# Shaping a minibinder for a Mesotoga P-loop protein

The starting design is an 80-residue minibinder whose three helices lie against Protein CR006, a P-loop domain-containing protein from Mesotoga. All structures and binding outcomes here are computed predictions, not measurements.

Target sequence, possibly a single domain: MICTHNIDFFETDTKKHAKGGSFIVDFRRVEPIFCDSCGKNLMEGVSDYSALVAWKTSEDGTVVEDVYFACKGDECDRKMSSVYGPTSWEDVSDLAIPAVFIDWMLSIMTKLHDGHTYSDKAFEKIILLAANLSNVVTREMTEAEEKRFRNLQEINNY

Starting binder: MFDKFDFLLEMLEEALDEAGGRNGKIVPLANALQFFVLAVMKAKSPEERKEILEEGEEIVEEAKEILEEVAEEDDDDDDD

The predicted pose of the binder on its target:
């Protein structure tokens, strides 16, 4: 069910868009993400891109059960790895590149369409990260970022 | 029912038409995904969430095409 109050929200943003090309959603009122080991505000260092997001998937690969955030480095990363065991992970500095962020979001949407799910807690963390990065990634890429994106595509493809 | 994604898709297409080149298209695409993220966060039921995800397929297809354009190495005439 789509609520009529949600329609009012979209109409407001449409008016902002009418004067300048693309429109912008402002997520700056969202709580930042914090390192799950030491409690550091990881969004203060976004320009340094010094954080990891990691996730633990169920044995059959269809559910992301847990997500954590950690400072990059031996202490916080190692501590969280010892708590959760083997996980997949991404470097938040890469996710702060617009094309990489978009590709990451598309991967999430595709998995949801294919019937993969997140636990409620994992989903909240993923969406919180996406909301925090959204103000950083709604921009054109630099040439260095374009090159990094292309390198990442080549590595992932082989 | 008023379909909120009709507005989003229309605005996205207009912004993509106005964008200056492949890198410029990243901005409206990221913005459309931000609205999609917000809609998913506010979904009140599993049925509403699924409906939002089904509407998002068009955004996925456009985004894949744009990312393929960005992933192509730009044949800059200055490479020589």
């Amino acid at each position: 069910m789509i609520c009529t109050h949600n329609i009012d929200f979209f109409e407001t943003d449409t008016k902002k868009h009418a004067k300048g090309g693309s429109f912008i959603v402002d997520f700056r009122r969202v709580e930042p993400i914090f390192c799950d080991s030491c409690g550091k505000n990881l969004m203060e260092g976004v320009s340094d891109y010094s954080a990891l997001v990691a996730w633990k998937t169920s044995e059959d690969g269809t559910v992301v059960e847990d997500v954590y955030f950690a400072c990059k480095g031996d202490e916080c990363d190692r501590k969280m790895s010892s708590v959760y065991g083997p996980t997949s992970w991404e470097d938040v500095s890469d996710l702060a590149i617009p094309a990489v962020f978009i590709d990451w979001m598309l991967s999430i949407m595709t998995k949801l369409h294919d019937g993969h799910t997140y636990s409620d807690k994992a989903f909240e963390k993923i969406i919180l990260l996406a909301a925090n990065l959204s103000n950083v990634v709604t921009r054109e890429m630099t040439e260095a970022e374009e090159k990094r994106f292309r390198n990442l595509q080549e590595i992932n493809n082989y | 029912m008023f379909d909120k994604f009709d507005f989003l898709l229309e605005m996205l297409e207009e912004a993509l038409d106005e964008a200056g080149g492949r890198n410029g298209k990243i901005v409206p695409l990221a913005n459309a995904l931000q609205f999609f993220v917000l809609a998913v966060m506010k979904a009140k039921s599993p049925e509403e969430r699924k409906e939002i995800l089904e509407e998002g397929e068009e955004i996925v297809e456009e985004a894949k095409e744009i990312l393929e354009e960005v992933a192509e190495e730009d044949d800059d005439d200055d490479d020589d």

The binder's second helix runs through the middle of the site, between target strand residues Phe9, Val25 and Phe27 and helical residues Ile102, Met105 and Met109. Its first helix touches target Phe23, while the third stretches from target His113 to Phe149 and Arg150.

## The rim and the flanks

Binder Lys44 sits in a loop without steady target contact. Could mutating lysine 44 to alanine tighten the predicted hold?

Result: No, the modelled hold is looser. Ala44 makes no steady contact either, but the binder shifts, bringing its first helix against target Phe9 and Phe10. These contacts don't explain the decline.

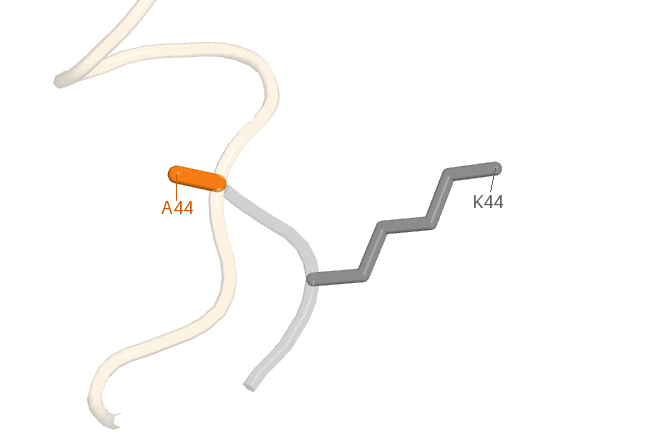
Lysine 44 to alanine, with the old binder overlaid on the new pose, the old side chain gray and the new orange; target residues, otherwise blue, are too distant to appear. Only one of the repeated predictions is pictured each time, with dashes for its possible hydrogen bonds; the description keeps to bonds found in a majority of the models.

Binder Glu72, in the third helix, grazes target Arg150. Would changing glutamate 72 to methionine make predicted binding better or worse?

Result: Neither; it is about the same. Met72 finds no lasting partner, and the binder shifts, losing its hydrogen bond to target Ser134 at no apparent cost.

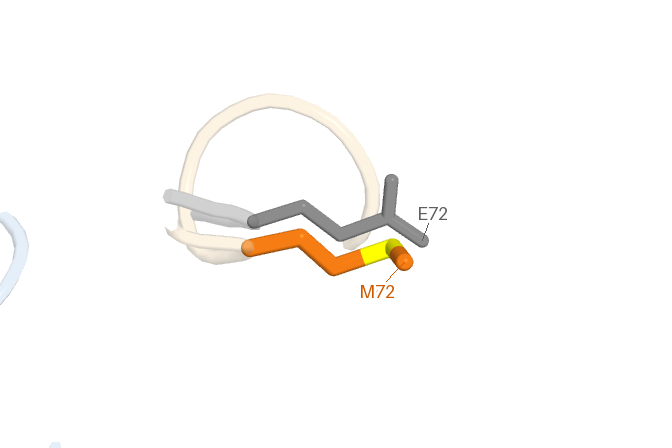
Glutamate 72 to methionine, with no target residue close enough to draw.

Binder Glu18 has no steady contact, Phe35 rests on target Val25, and binder Val70 touches target Phe149 while its backbone hydrogen-bonds to Arg150. Do glutamate 18 to serine, phenylalanine 35 to leucine and valine 70 to alanine together weaken predicted binding?

Result: Yes, severely. No reliable bound arrangement emerges. Shrinking two hydrophobic contact residues may be responsible, though no mutation is isolated.

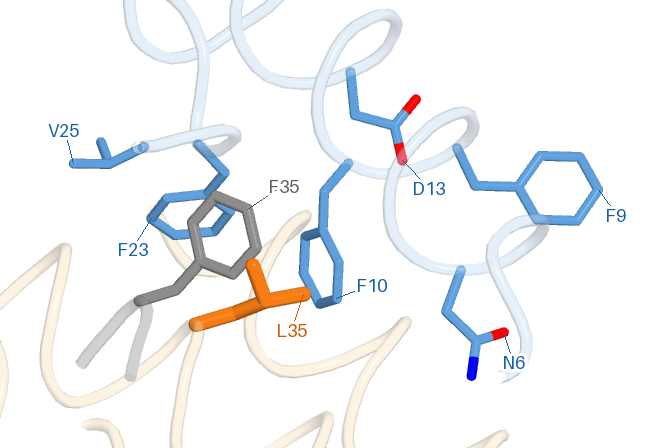
Phenylalanine 35 to leucine, near target Phe9, Phe10, Phe23 and Val25.

Binder Val27 lies on the target's Thr138 to Glu140 loop, binder Glu54 has no steady partner, and Glu57 hydrogen-bonds to target His113. Is predicted binding impaired by valine 27 to tyrosine, glutamate 54 to histidine and glutamate 57 to histidine?

Result: Yes, greatly. The binder cannot be placed with confidence, so crowding of the loop by tyrosine is only a guess.

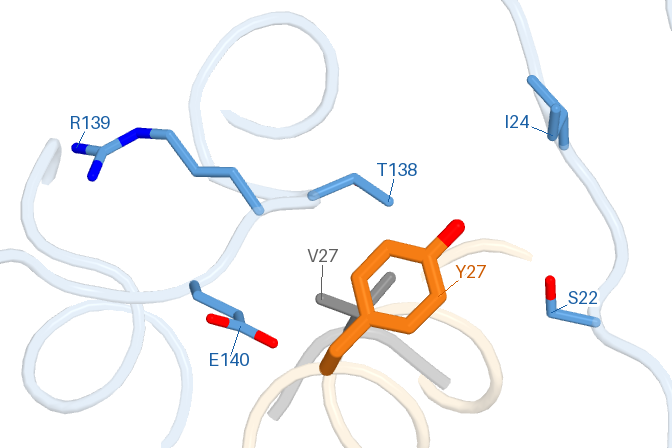
Valine 27 to tyrosine, beside target Ile24, Thr138, Arg139 and Glu140.

## The central helix and its surroundings

Binder Val37, in the second helix, presses on target Met105. Is the binder predicted to bind better with valine 37 to alanine?

Result: Yes, better, and this becomes the best design so far. Ala37 only brushes target Met105 and Met109, and the pose shifts, bringing binder Asp74 against target Arg150. The smaller side chain may let the helices settle more comfortably.

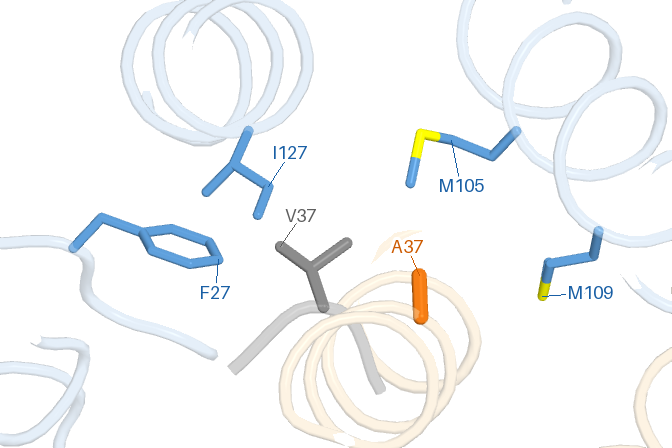
Valine 37 to alanine, among target Phe27, Met105, Met109 and Ile127.

Next door, binder Leu38 touches target Ile7, Phe9 and Phe27. Is the leucine 38 to phenylalanine variant expected to outdo the best design so far?

Result: No, they are predicted to be on par, so leucine stays. The ring keeps target Phe27 but exchanges the other partners for Ile127, Ala130 and Ala131, apparently an even trade.

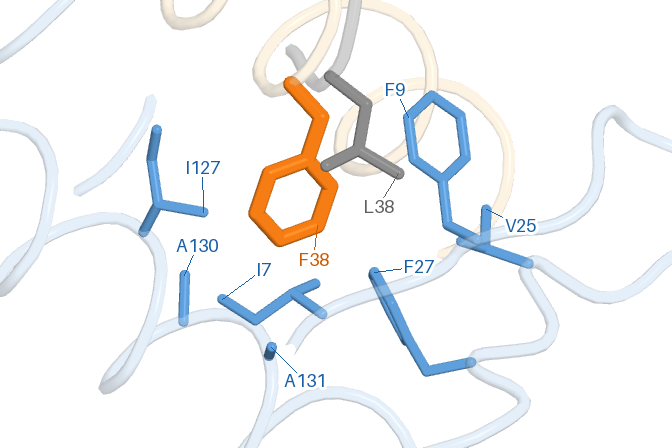
Leucine 38 to phenylalanine, with target Phe9, Phe27, Ile127, Ala130 and Ala131.

In the binder's first helix, Phe7 skims target Lys16, while binder Glu14 has no steady contact. Binder Val70 still meets target Phe149 and Arg150. Could phenylalanine 7 to tyrosine, glutamate 14 to glutamine and valine 70 to alanine tighten the predicted hold?

Result: No, the modelled hold is far looser, with no trustworthy pose. Both variants containing Ala70 fare this way, which casts suspicion on it without proving it responsible.

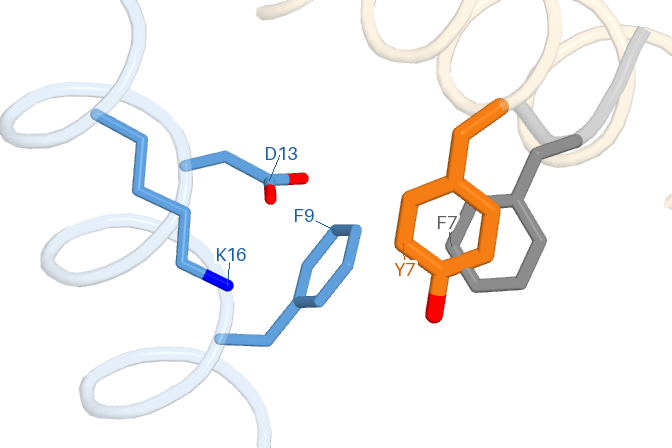
Phenylalanine 7 to tyrosine, near target Phe9, Asp13 and Lys16.

Binder Asp74, late in the third helix, leans on target Arg150. Would aspartate 74 to asparagine make predicted binding better or worse?

Result: Worse. Asn74 has no steady contact, and binder Leu38 loses target Ile7. The neutral amide probably gives up attraction to arginine without offering hydrophobic packing in return.

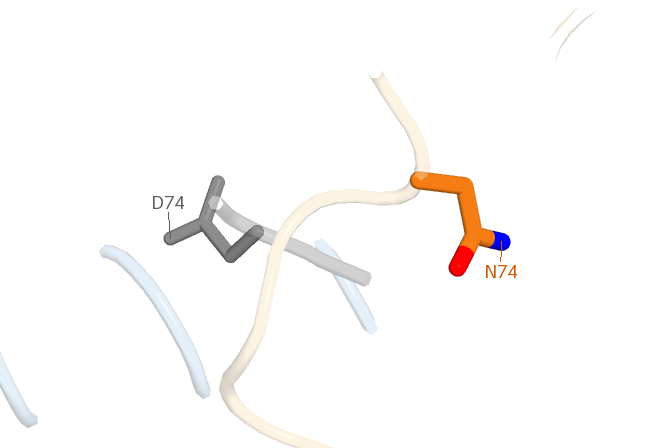
Aspartate 74 to asparagine, with the old binder overlaid on the new pose and no target residue within drawing range.

In the best design so far, binder Phe35 rests against target Phe9. Does phenylalanine 35 to leucine, on its own, weaken predicted binding?

Result: No, it looks unaffected, and phenylalanine stays. Leu35 meets target Phe10 and Phe23, suggesting that this aromatic patch accepts either hydrophobic side chain. This mutation alone probably doesn't explain the earlier triple variant's decline.

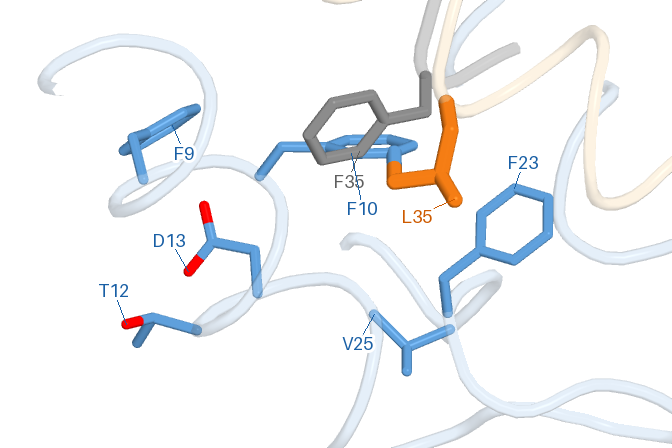
Phenylalanine 35 to leucine, among target Phe9, Phe10, Phe23 and Val25.

Binder Arg22 has no steady contact. Binder Gln34 touches target Val25, Phe27 and Ser134 and hydrogen-bonds to Thr138, while binder Leu38 touches target Ile7, Phe9 and Phe27. Is predicted binding impaired by arginine 22 to proline, glutamine 34 to isoleucine and leucine 38 to phenylalanine?

Result: Not at all; it is predicted to improve, and all three carry forward. Ile34 contacts target Phe27, Phe101 and Ser134, while binder Phe38 reaches target Phe27, Ile127, Ala130 and Ala131. Binder Pro22 has no steady partner. Isoleucine plausibly suits this aromatic pocket better than a polar amide. Phe38 alone makes little difference, so the gain seems to need at least one of its companions.

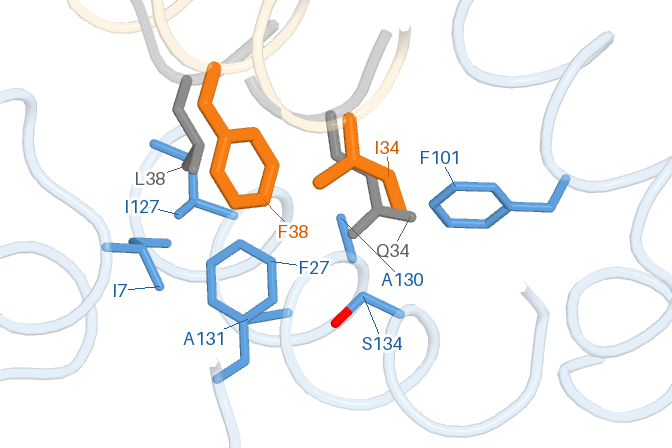
Glutamine 34 to isoleucine and leucine 38 to phenylalanine, with target Phe27, Phe101, Ile127 and Ser134.

## Around the target's Phe149 and Arg150

Along the third helix, binder Arg49 touches target Leu112; binder Leu67 covers target Ala99, Ile102, Asp103 and Phe149; and binder Ala71 grazes target Phe149 and Arg150. Is predicted binding better with arginine 49 to lysine, leucine 67 to arginine and alanine 71 to leucine?

Result: No, far worse. In a shifted pose, Arg67 forms a salt bridge with target Asp103 and a hydrogen bond to Gln153. Binder Leu71 meets target Phe149, and binder Lys49 loses contact. The new polar bonds may not repay the lost hydrophobic packing.

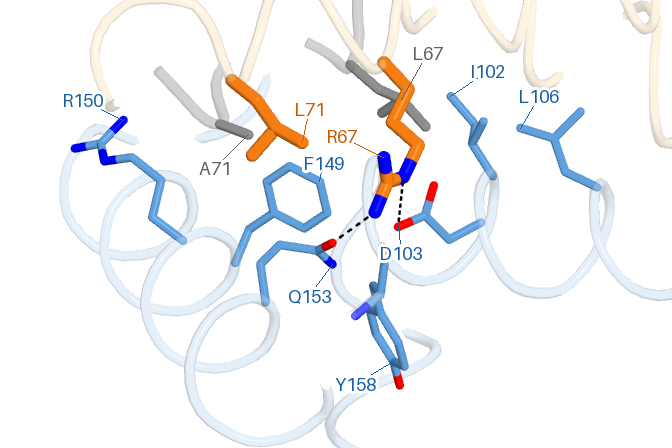
Leucine 67 to arginine and alanine 71 to leucine, near target Asp103, Phe149, Arg150 and Gln153.

In the best design so far, binder Asp74 no longer has a steady partner. Is the aspartate 74 to isoleucine variant expected to be a better binder?

Result: Yes, it is the better predicted binder, and the mutation is kept. Ile74 nestles against target Glu146, Phe149 and Arg150. It likely exploits the aromatic ring and the carbon stems of the two charged residues, a surface less suited to asparagine.

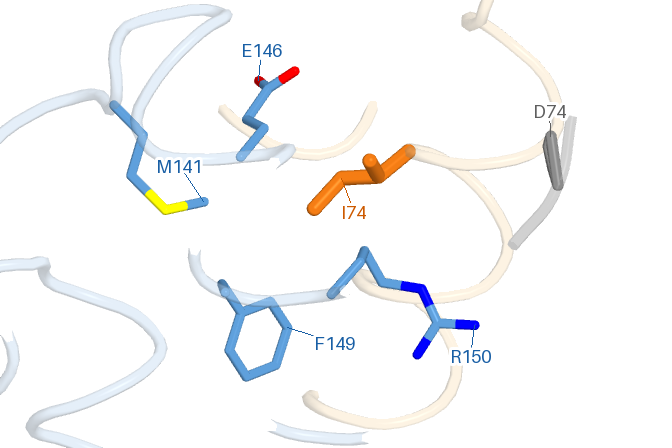
Aspartate 74 to isoleucine, with the old binder overlaid on the new pose, beside target Met141, Glu146, Phe149 and Arg150.

Binder Val27 touches target Arg139; binder Ile34 sits among target Val25, Phe27, Phe101 and Ser134; and binder Asp75 forms a salt bridge with target Arg150. Could valine 27 to threonine, isoleucine 34 to phenylalanine and aspartate 75 to leucine tighten the predicted hold?

Result: No, the modelled hold is much looser. The binder shifts, and Phe34 contacts target Phe10, Phe27, Ala130 and Ala131, leaving Phe101. Binder Thr27 hydrogen-bonds to the target's Arg139 backbone, and binder Leu75 touches target Arg150 without a salt bridge. An oversized ring and the missing charge pair are both plausible causes.

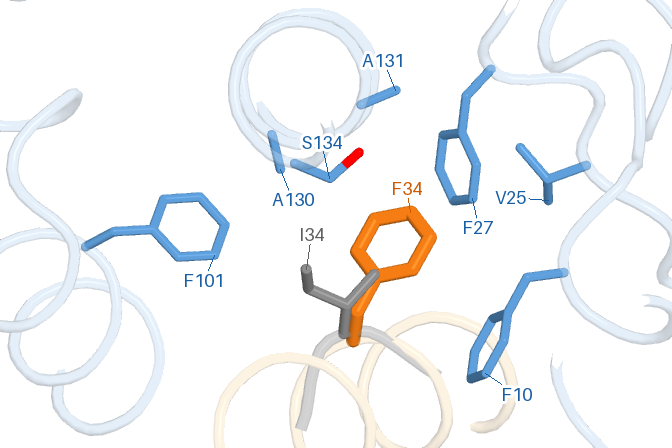
Isoleucine 34 to phenylalanine, among target Phe10, Phe27, Phe101 and Ser134.

## Across the target's helical face

Binder Phe7 rests on target Phe23; binder Met41 contacts target Met105, Phe123 and Ile127; and binder Val70 now just brushes target Met141. Would phenylalanine 7 to methionine, methionine 41 to tyrosine and valine 70 to leucine make predicted binding better or worse?

Result: Neither, and the mutations are set aside. Met7 loses contact, Tyr41 meets target Phe123, Glu124 and Ile127, and binder Leu70 reaches target Met141 and Phe149. Gains and losses may cancel.

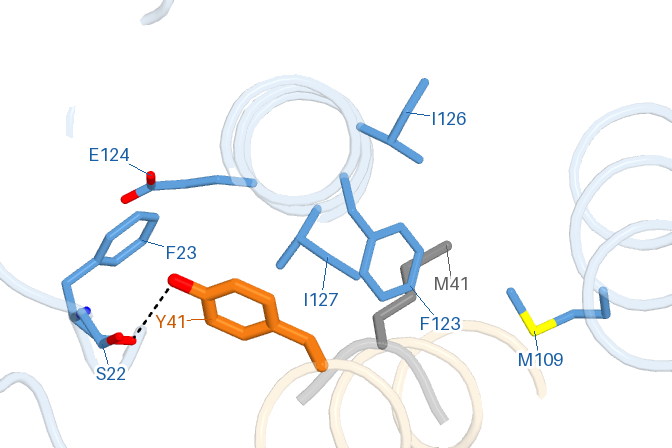
Methionine 41 to tyrosine, near target Met109, Phe123, Glu124 and Ile127.

Binder Ala30 lies against target Ile102 and Thr138, and binder Ile34 occupies the pocket by target Phe27 and Phe101. Binder Lys64 touches target Leu106 and hydrogen-bonds to Thr110. Do alanine 30 to tyrosine, isoleucine 34 to glutamine and lysine 64 to asparagine weaken predicted binding?

Result: Yes, they do. Tyr30 adds contacts, including target Phe101 and a hydrogen bond to the Ser134 backbone. However, binder Gln34 touches neither of those residues, and Asn64 lacks the bond to target Thr110. Those losses may outweigh what tyrosine adds.

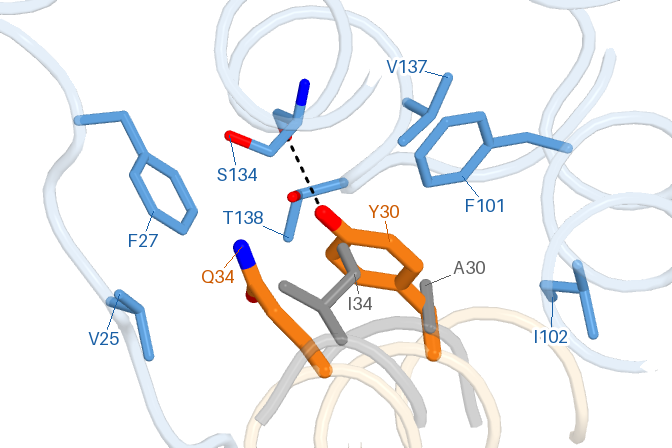
Alanine 30 to tyrosine and isoleucine 34 to glutamine, with target Phe27, Phe101, Ile102, Ser134 and Thr138.

Binder Lys64 meets target Leu106 and Thr110; binder Leu67 spans target Ala99, Ile102, Asp103 and Phe149; and binder Ala71 touches target Arg150. Is predicted binding impaired by lysine 64 to threonine, leucine 67 to histidine and alanine 71 to tryptophan?

Result: Yes, impaired. Thr64 hardly reaches target Leu106. Binder His67 hydrogen-bonds to target Asp103 and the Ala99 backbone. Binder Trp71 spreads over target Ala99, Met141, Phe149 and Arg150, while binder Ile74 loses Phe149. The large ring may displace useful packing, and histidine may be too polar here.

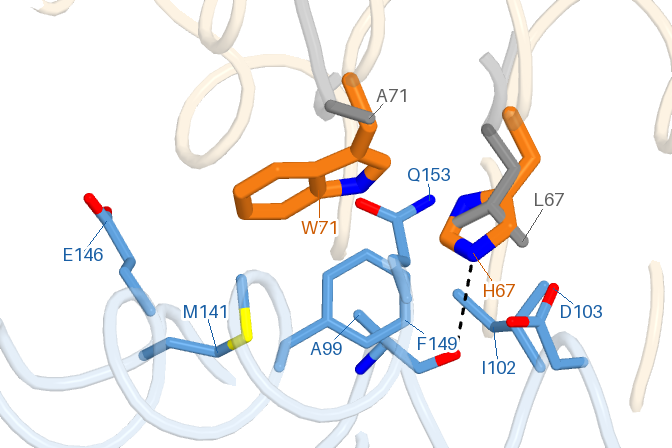
Leucine 67 to histidine and alanine 71 to tryptophan, near target Ala99, Asp103, Met141 and Phe149.

Binder Gly24, early in the second helix, has no steady target contact. Is predicted binding better with glycine 24 to alanine?

Result: No, about the same, so glycine stays. Alanine generally favors helices, but here it finds no partner on the target.

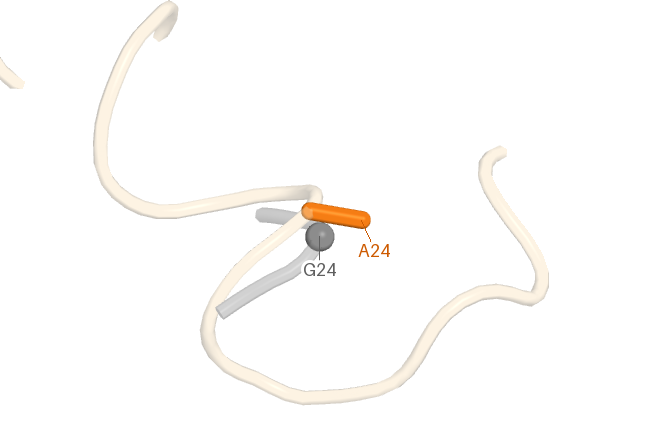
Glycine 24 to alanine, with no target residue near enough to show.

Binder Leu33 lies against target Ile102, Met105 and Leu106. Is the leucine 33 to histidine variant expected to outdo the best design so far?

Result: No, it is a far poorer predicted binder. His33 keeps those neighbors and even adds target Met109. The likely cost is burying a polar ring against hydrophobic side chains without a hydrogen-bond partner.

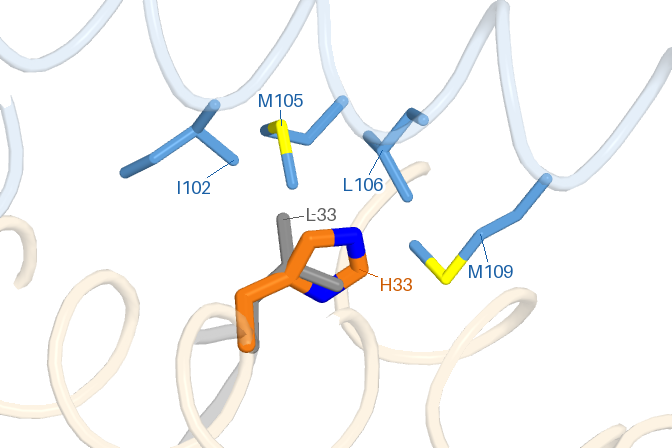
Leucine 33 to histidine, against target Ile102, Met105, Leu106 and Met109.

## What this target wants

The best design overall combines arginine 22 to proline, glutamine 34 to isoleucine, valine 37 to alanine, leucine 38 to phenylalanine and aspartate 74 to isoleucine. It is predicted to bind far better than the start, with a confidently modelled interface.

Final binder: MFDKFDFLLEMLEEALDEAGGPNGKIVPLANALIFFAFAVMKAKSPEERKEILEEGEEIVEEAKEILEEVAEEIDDDDDD

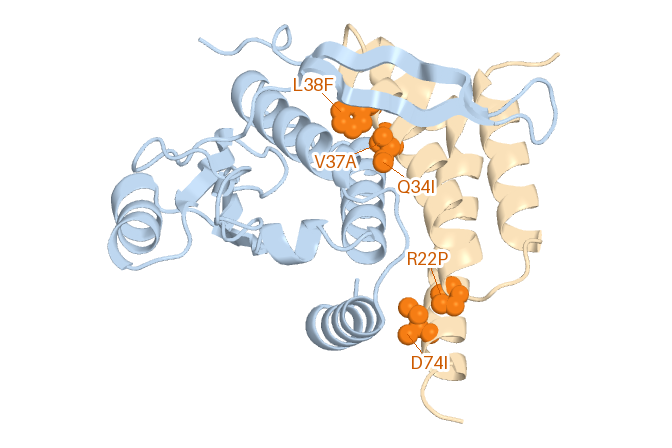
The final complex, with the target pale blue, the binder pale orange and the side chains that differ from the start as orange spheres.

The predictions favor a hydrophobic central helix with carefully sized side chains. Binder Leu33 covers target Ile102, Met105 and Leu106, and a small alanine at binder position 37 does better than valine. Binder Ile34 and Phe38 flank target Phe27, though their benefit appears only as a set with binder Pro22. Position 35 accepts phenylalanine or leucine.

On the third helix, the predictions favor aliphatic side chains around target Phe149, clearly at binder position 74 and more tentatively at 67. The best design also retains polar links from binder Lys64 to target Thr110 and from binder Asp75 to target Arg150.

The predictions argue most directly against histidine at binder position 33, asparagine at 74 and, for unclear reasons, alanine at 44. Combined mutations also suggest avoiding polar residues at 67, alanine at 70, and bulky rings at 27, 30, 34 or 71. On this surface, extra contacts and hydrogen bonds seem to count for less than well-fitted hydrophobic packing.